User: A lone tryptophan sits in a loop at this site on a rosid beta-galactosidase, whose sequence here may be just one domain.

The target: MSQSPEVRLSCEHGWHIAAINFASFGTPEGKCGTFTPGNCHADMLTIVKKACIGQDGCSIPISAAKLGDPCPGVVKRFVVEALCSE

The starting nanobody: QVQLVETGGGLVQTGGSLRLSCKASGRTSSIFEMGWFRQAPGKERDFVAKIRWRGGSTTYADSVKGRFTISRDNASNMVYLLMNNLKPEDTAVYYCAASTAVIVAEPLPEDYNYWGQGTQVTVSS

How do they meet?

Model: The nanobody's CDR3 pairs backbone to backbone with the target strand running through Phe78, Val80 and Ala82. CDR1 rests against target Trp15, and CDR2 reaches target Glu12. All structures and outcomes here are computed, not measured. Numbering runs sequentially along each chain, without an antibody scheme.

User: What do V104T and Y112F do in CDR3?

Model: They are predicted to improve binding and become the baseline. Thr104 keeps valine's contacts with target Phe78 and adds a hydrogen bond to its backbone, a plausible benefit of the hydroxyl. Binder residue 112 only grazes target Cys32 either way.

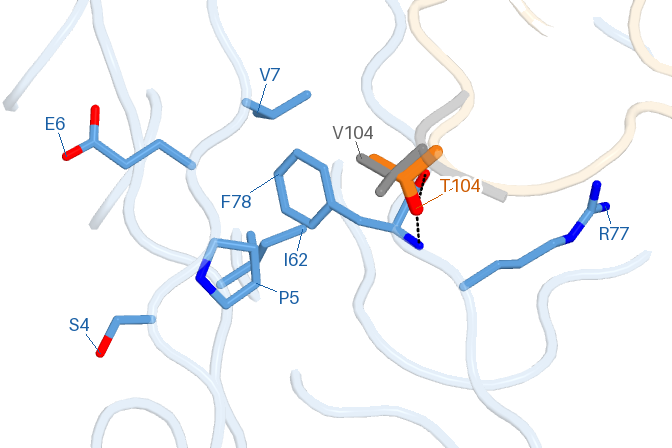
V104T near target Val7 and Phe78, with the old side chain gray, the new one orange and target residues blue. In every panel, a dashed line is a polar contact in that particular model; only those that persist from model to model count as bonds in the text.

User: And F32I in CDR1 with V102L in CDR3?

Model: This variant is predicted to bind far more weakly. In the baseline, Phe32 lies against target Leu9, Ala82 and Cys84, and binder Val102 against target Val7 and Leu9. Both replacements stay hydrophobic, so shape may matter, but no reliable pose emerges.

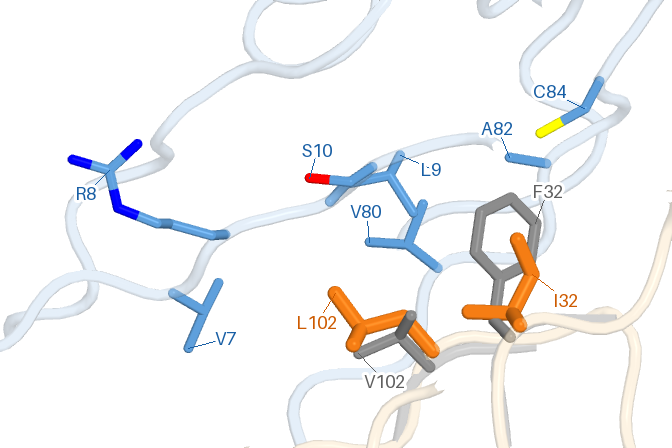
F32I and V102L near target Val7, Leu9 and Ala82.

User: What about R54K in CDR2 with D111T in CDR3?

Model: They are expected to hurt badly. Binder Arg54 hydrogen-bonds to target Ser10's backbone, and binder Asp111 forms a salt bridge with target Arg77. Lysine offers fewer hydrogen bonds and threonine has no charge, though their placement is uncertain.

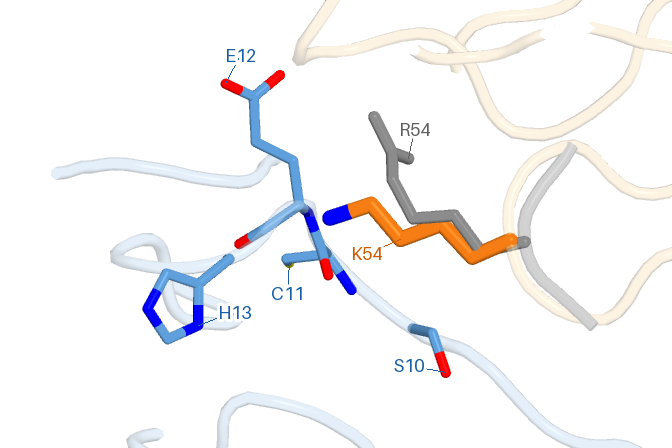
R54K laid onto the baseline pose, beside target Ser10 and Glu12.

User: How do S29F in CDR1 and F112N fare?

Model: They are predicted to boost binding, and both carry forward. Phe29 meets target Trp15 as serine does, probably offering the indole more surface, while binder Asn112 remains peripheral. Elsewhere, binder Phe32 gains target Ser10 and binder Thr104 bonds to target Gln3, although Arg54 loses its Ser10 bond.

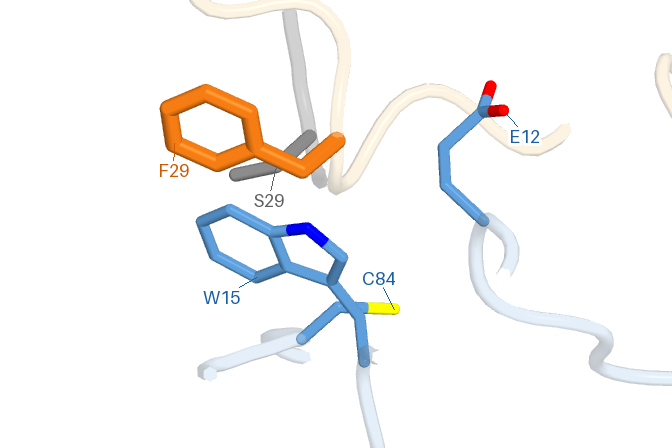
S29F beside target Glu12 and Trp15.

User: What happens with F29L and, in CDR2, W53Q?

Model: The pair is predicted to impair binding severely. It removes the ring against target Trp15 and a tryptophan that only brushes target Glu12. Without a dependable pose, the cause stays unclear.

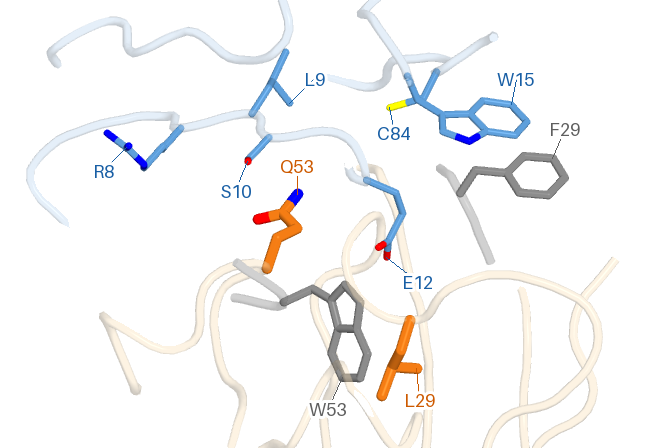
F29L and W53Q laid onto the baseline pose, near target Glu12 and Trp15.

User: And R54H with T104Y and E110Q in CDR3?

Model: These are predicted to diminish binding greatly. His54 still touches target Glu12 but loses arginine's salt bridge. Binder Tyr104 spreads along target Ser4 through Val7, giving up threonine's side-chain bonds to target Gln3 and Phe78. Binder Gln110 retains the backbone bond to target Cys32. The lost polar contacts may outweigh the added packing.

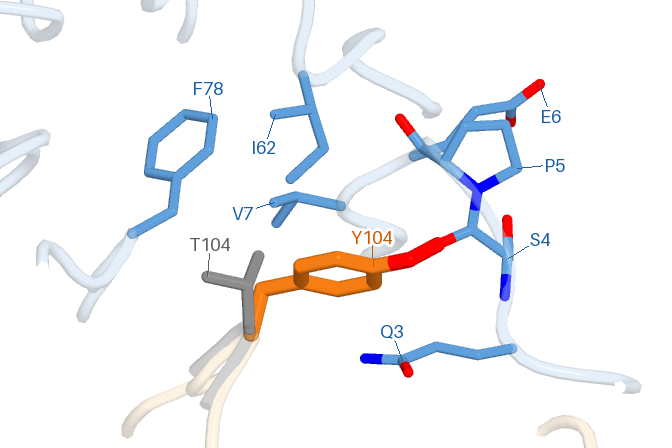
T104Y among target Ser4, Val7, Ile62 and Phe78.

User: What about F29Y with I103K in CDR3?

Model: The variant is predicted to bind much more weakly and cannot be placed reliably. Tyrosine adds a hydroxyl to the ring facing target Trp15. Lysine brings charge where isoleucine covers target Val79, possibly a poor match for that hydrophobic residue.

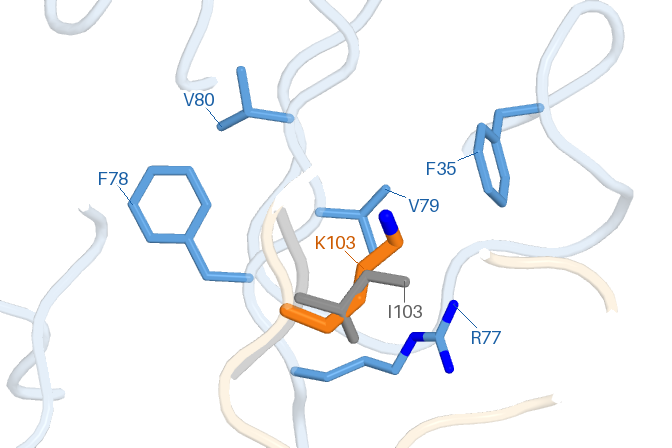
I103K near target Phe35 and Val79.

User: How about F29R with S99G and A105G in CDR3?

Model: They are expected to hurt substantially, even though Arg29 keeps target Trp15 and gains a salt bridge to target Glu12. Neither glycine holds a contact, whereas binder Ala105 touches target Arg77, and binder Ser30 loses target Leu83 and Cys84. The glycines may also loosen CDR3.

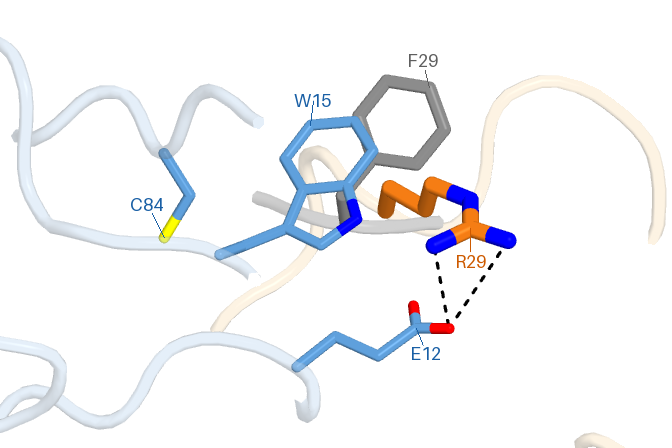
F29R beside target Glu12 and Trp15.

User: What do T104I and E110T do?

Model: They are predicted to impair binding sharply, leaving no trustworthy pose. Isoleucine lacks the hydroxyl that bonds to target Gln3 and Phe78, and threonine removes a negative charge beside target Lys31. Either could contribute.

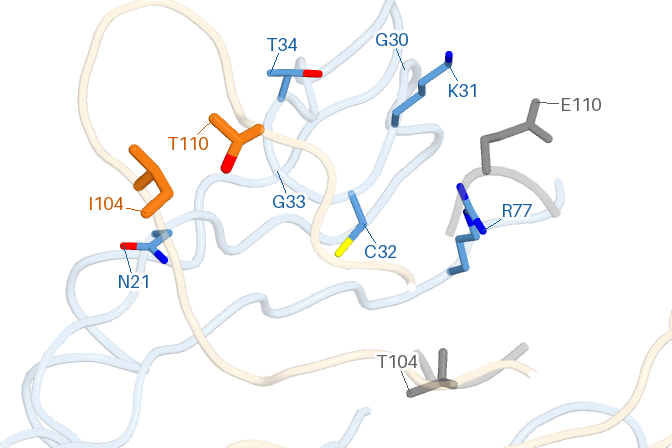
T104I and E110T laid onto the baseline pose, with target Lys31, Cys32 and Arg77.

User: And R52N in CDR2 with E110D and N112Y?

Model: This variant is predicted to bind more tightly and becomes the baseline. Asn52 bonds to target Arg8's backbone instead of target Glu6's, perhaps also easing repulsion between two arginines. Binder Asp110 keeps target Lys31 and Cys32, and the restored Tyr112 stays marginal. Binder Arg54 regains its bond to target Ser10, while binder Thr104 loses target Gln3.

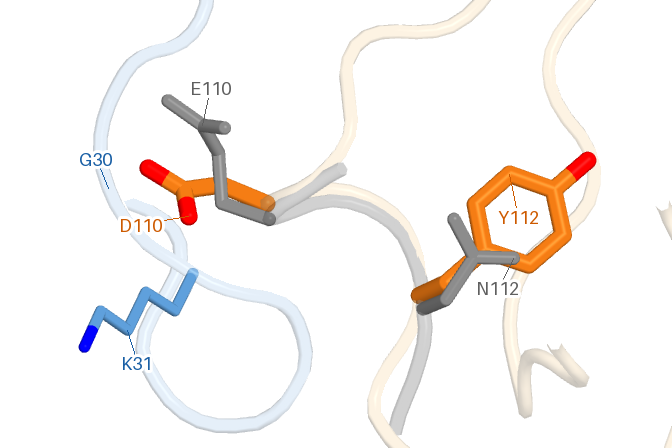
E110D and N112Y with target Gly30 and Lys31.

User: What about T100S, T104I and A105D, all in CDR3?

Model: Together they are predicted to diminish binding. Ser100 loses the hydrogen bond to target Glu81, Ile104 loses the hydroxyl bond to target Phe78 and the pairing with target Ser4, and Asp105 leaves target Gln3. New packing against target Ile62 apparently cannot compensate.

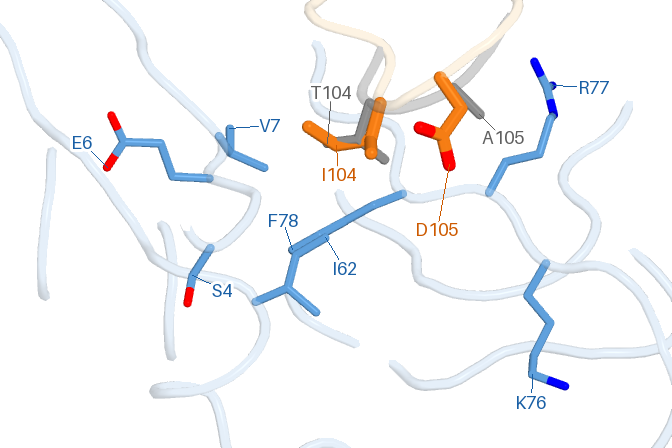
T104I and A105D near target Ile62, Arg77 and Phe78.

User: And T28R in CDR1 with T100L?

Model: They are expected to hurt considerably. Arg28 finds no stable partner, where threonine skims target Glu12. Leu100 keeps the backbone pairing with target Ala82 but cannot hydrogen-bond to target Glu81, the likelier cost.

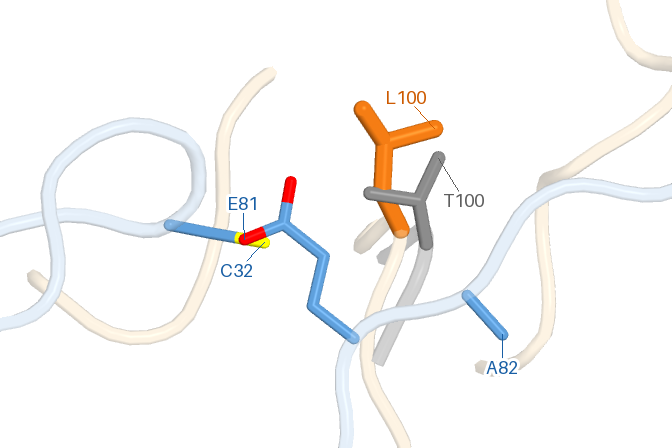
T100L beside target Glu81 and Ala82.

User: How do T28K, F32N and, in CDR2, T59N fare?

Model: The variant is predicted to bind far more weakly. Lys28 reaches target Trp15, but binder Asn32 trades phenylalanine's broad packing for a bond to target Ser10's backbone. Binder Asn59 leaves target Ser2, and binder Ser30 and Arg54 lose hydrogen bonds. Uncovering the hydrophobic patch around target Leu9 is a plausible cause.

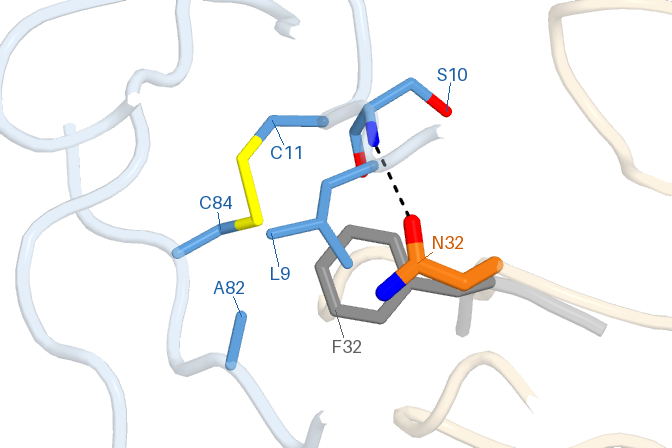
F32N near target Leu9, Ser10, Ala82 and Cys84.

User: What about D110E and N113D in CDR3?

Model: They are predicted to impair binding greatly. Their contacts with target Lys31 and Cys32 persist, and only binder Arg54's bond to target Ser10 disappears. The contacts do not explain so large a drop.

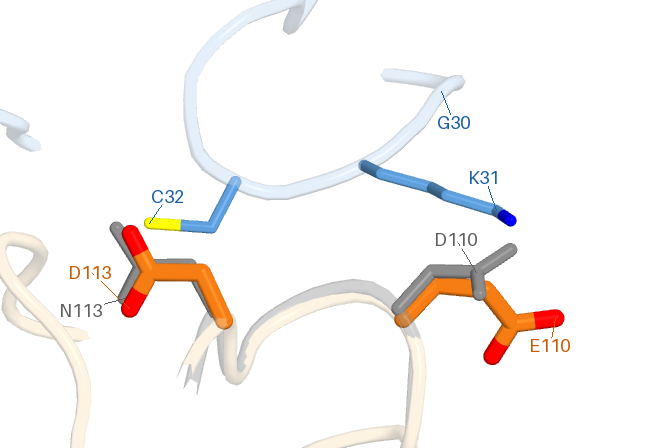
D110E and N113D beside target Lys31 and Cys32.

User: And F29L, N52E and T104H?

Model: These mutations are expected to hurt. Leu29 still meets target Glu12 and Trp15, and binder Glu52 exchanges a backbone bond for a salt bridge with target Arg8. Binder His104 bonds to target Ser4 but loses threonine's packing and side-chain bond at target Phe78. That loss, or the missing ring against Trp15, may outweigh the bridge.

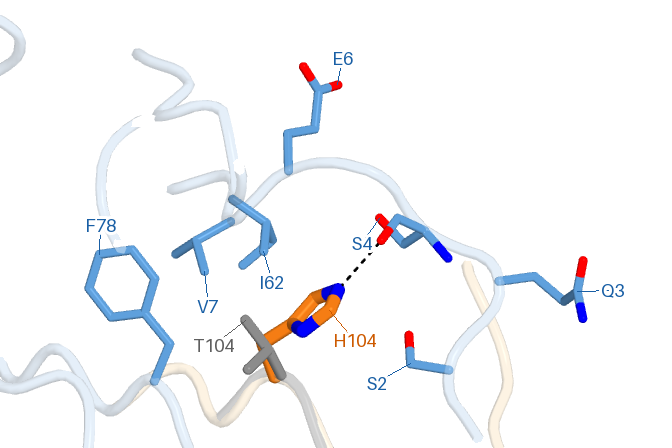
T104H among target Ser4, Val7, Ile62 and Phe78.

User: What happens with S30Q in CDR1 and T100A and L108Q in CDR3?

Model: They are predicted to diminish binding steeply. Gln30 lets go of target Leu83 and Cys84, Ala100 cannot bond to target Glu81, and Gln108 hardly reaches target Arg77, which leucine lies against. Each loss could contribute.

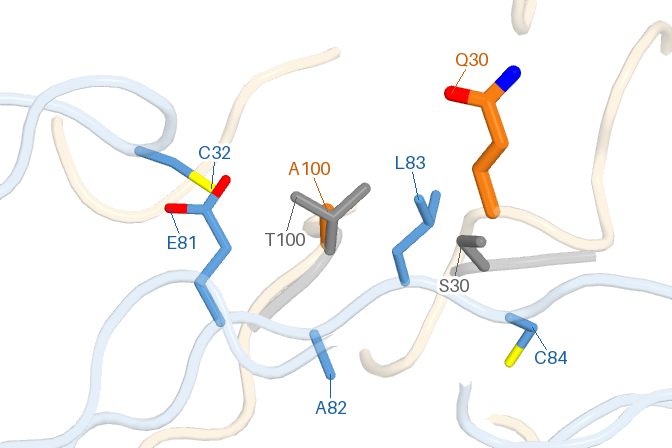
S30Q and T100A near target Glu81, Leu83 and Cys84.

User: And V102Y with A105Q?

Model: This pair is predicted to bind much more weakly. Tyr102 keeps valine's contacts and adds target Glu6 and Arg8, while binder residue 105 shifts from target Gln3 to Arg77. However, binder Phe32, Asn52 and Ile103 lose target Ser10, Arg8 and Val79 respectively, suggesting that the added bulk displaces neighbours.

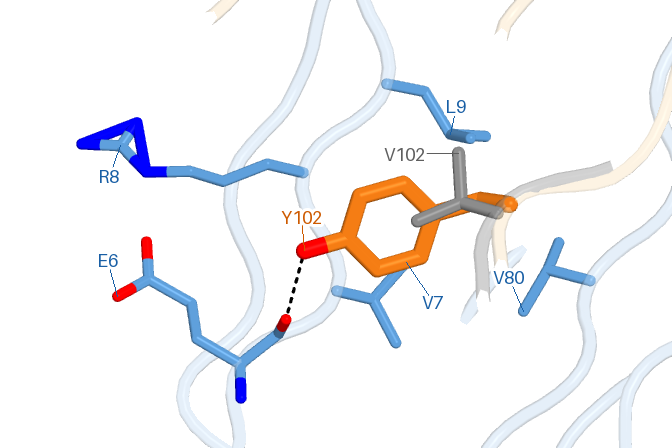
V102Y beside target Val7, Arg8 and Leu9.

User: Which design comes out best?

Model: The one carrying S29F, R52N, V104T and E110D, with residue 112 back at tyrosine. It has a confidently modelled interface and is predicted to bind far more tightly than the start.

Its sequence: QVQLVETGGGLVQTGGSLRLSCKASGRTFSIFEMGWFRQAPGKERDFVAKINWRGGSTTYADSVKGRFTISRDNASNMVYLLMNNLKPEDTAVYYCAASTAVITAEPLPDDYNYWGQGTQVTVSS

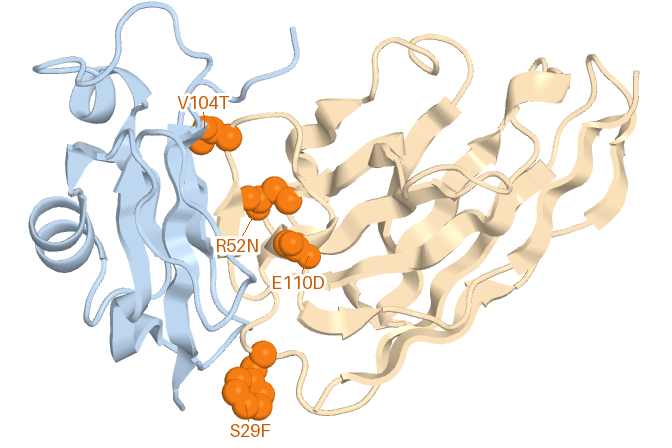
The final complex, target pale blue and binder pale orange, with side chains that differ from the start as orange spheres.

User: So what does this target want from a binder?

Model: Every variant combines mutations, so individual preferences are inferences. The predictions favor a CDR3 paired along the target strand, with compact hydrophobic Val102 and Ile103 between two threonines. Thr100 bonds to target Glu81 and Thr104 to target Phe78, and every variant replacing either threonine is predicted to bind more weakly.

In CDR1 they favor Phe29 against target Trp15, small Ser30 at target Cys84, and Phe32 over the target's Leu9 patch. Around these, they favor neutral Asn52 by target Arg8, Leu108 against target Arg77, and complementary charges: binder Arg54, Asp110 and Asp111 at target Glu12, Lys31 and Arg77 respectively.

They disfavor variants that add bulk at binder position 102, charge at 103 or glycines in CDR3, or that remove the CDR1 rings. A new salt bridge is not expected to rescue a design that gives up established packing and hydrogen bonds.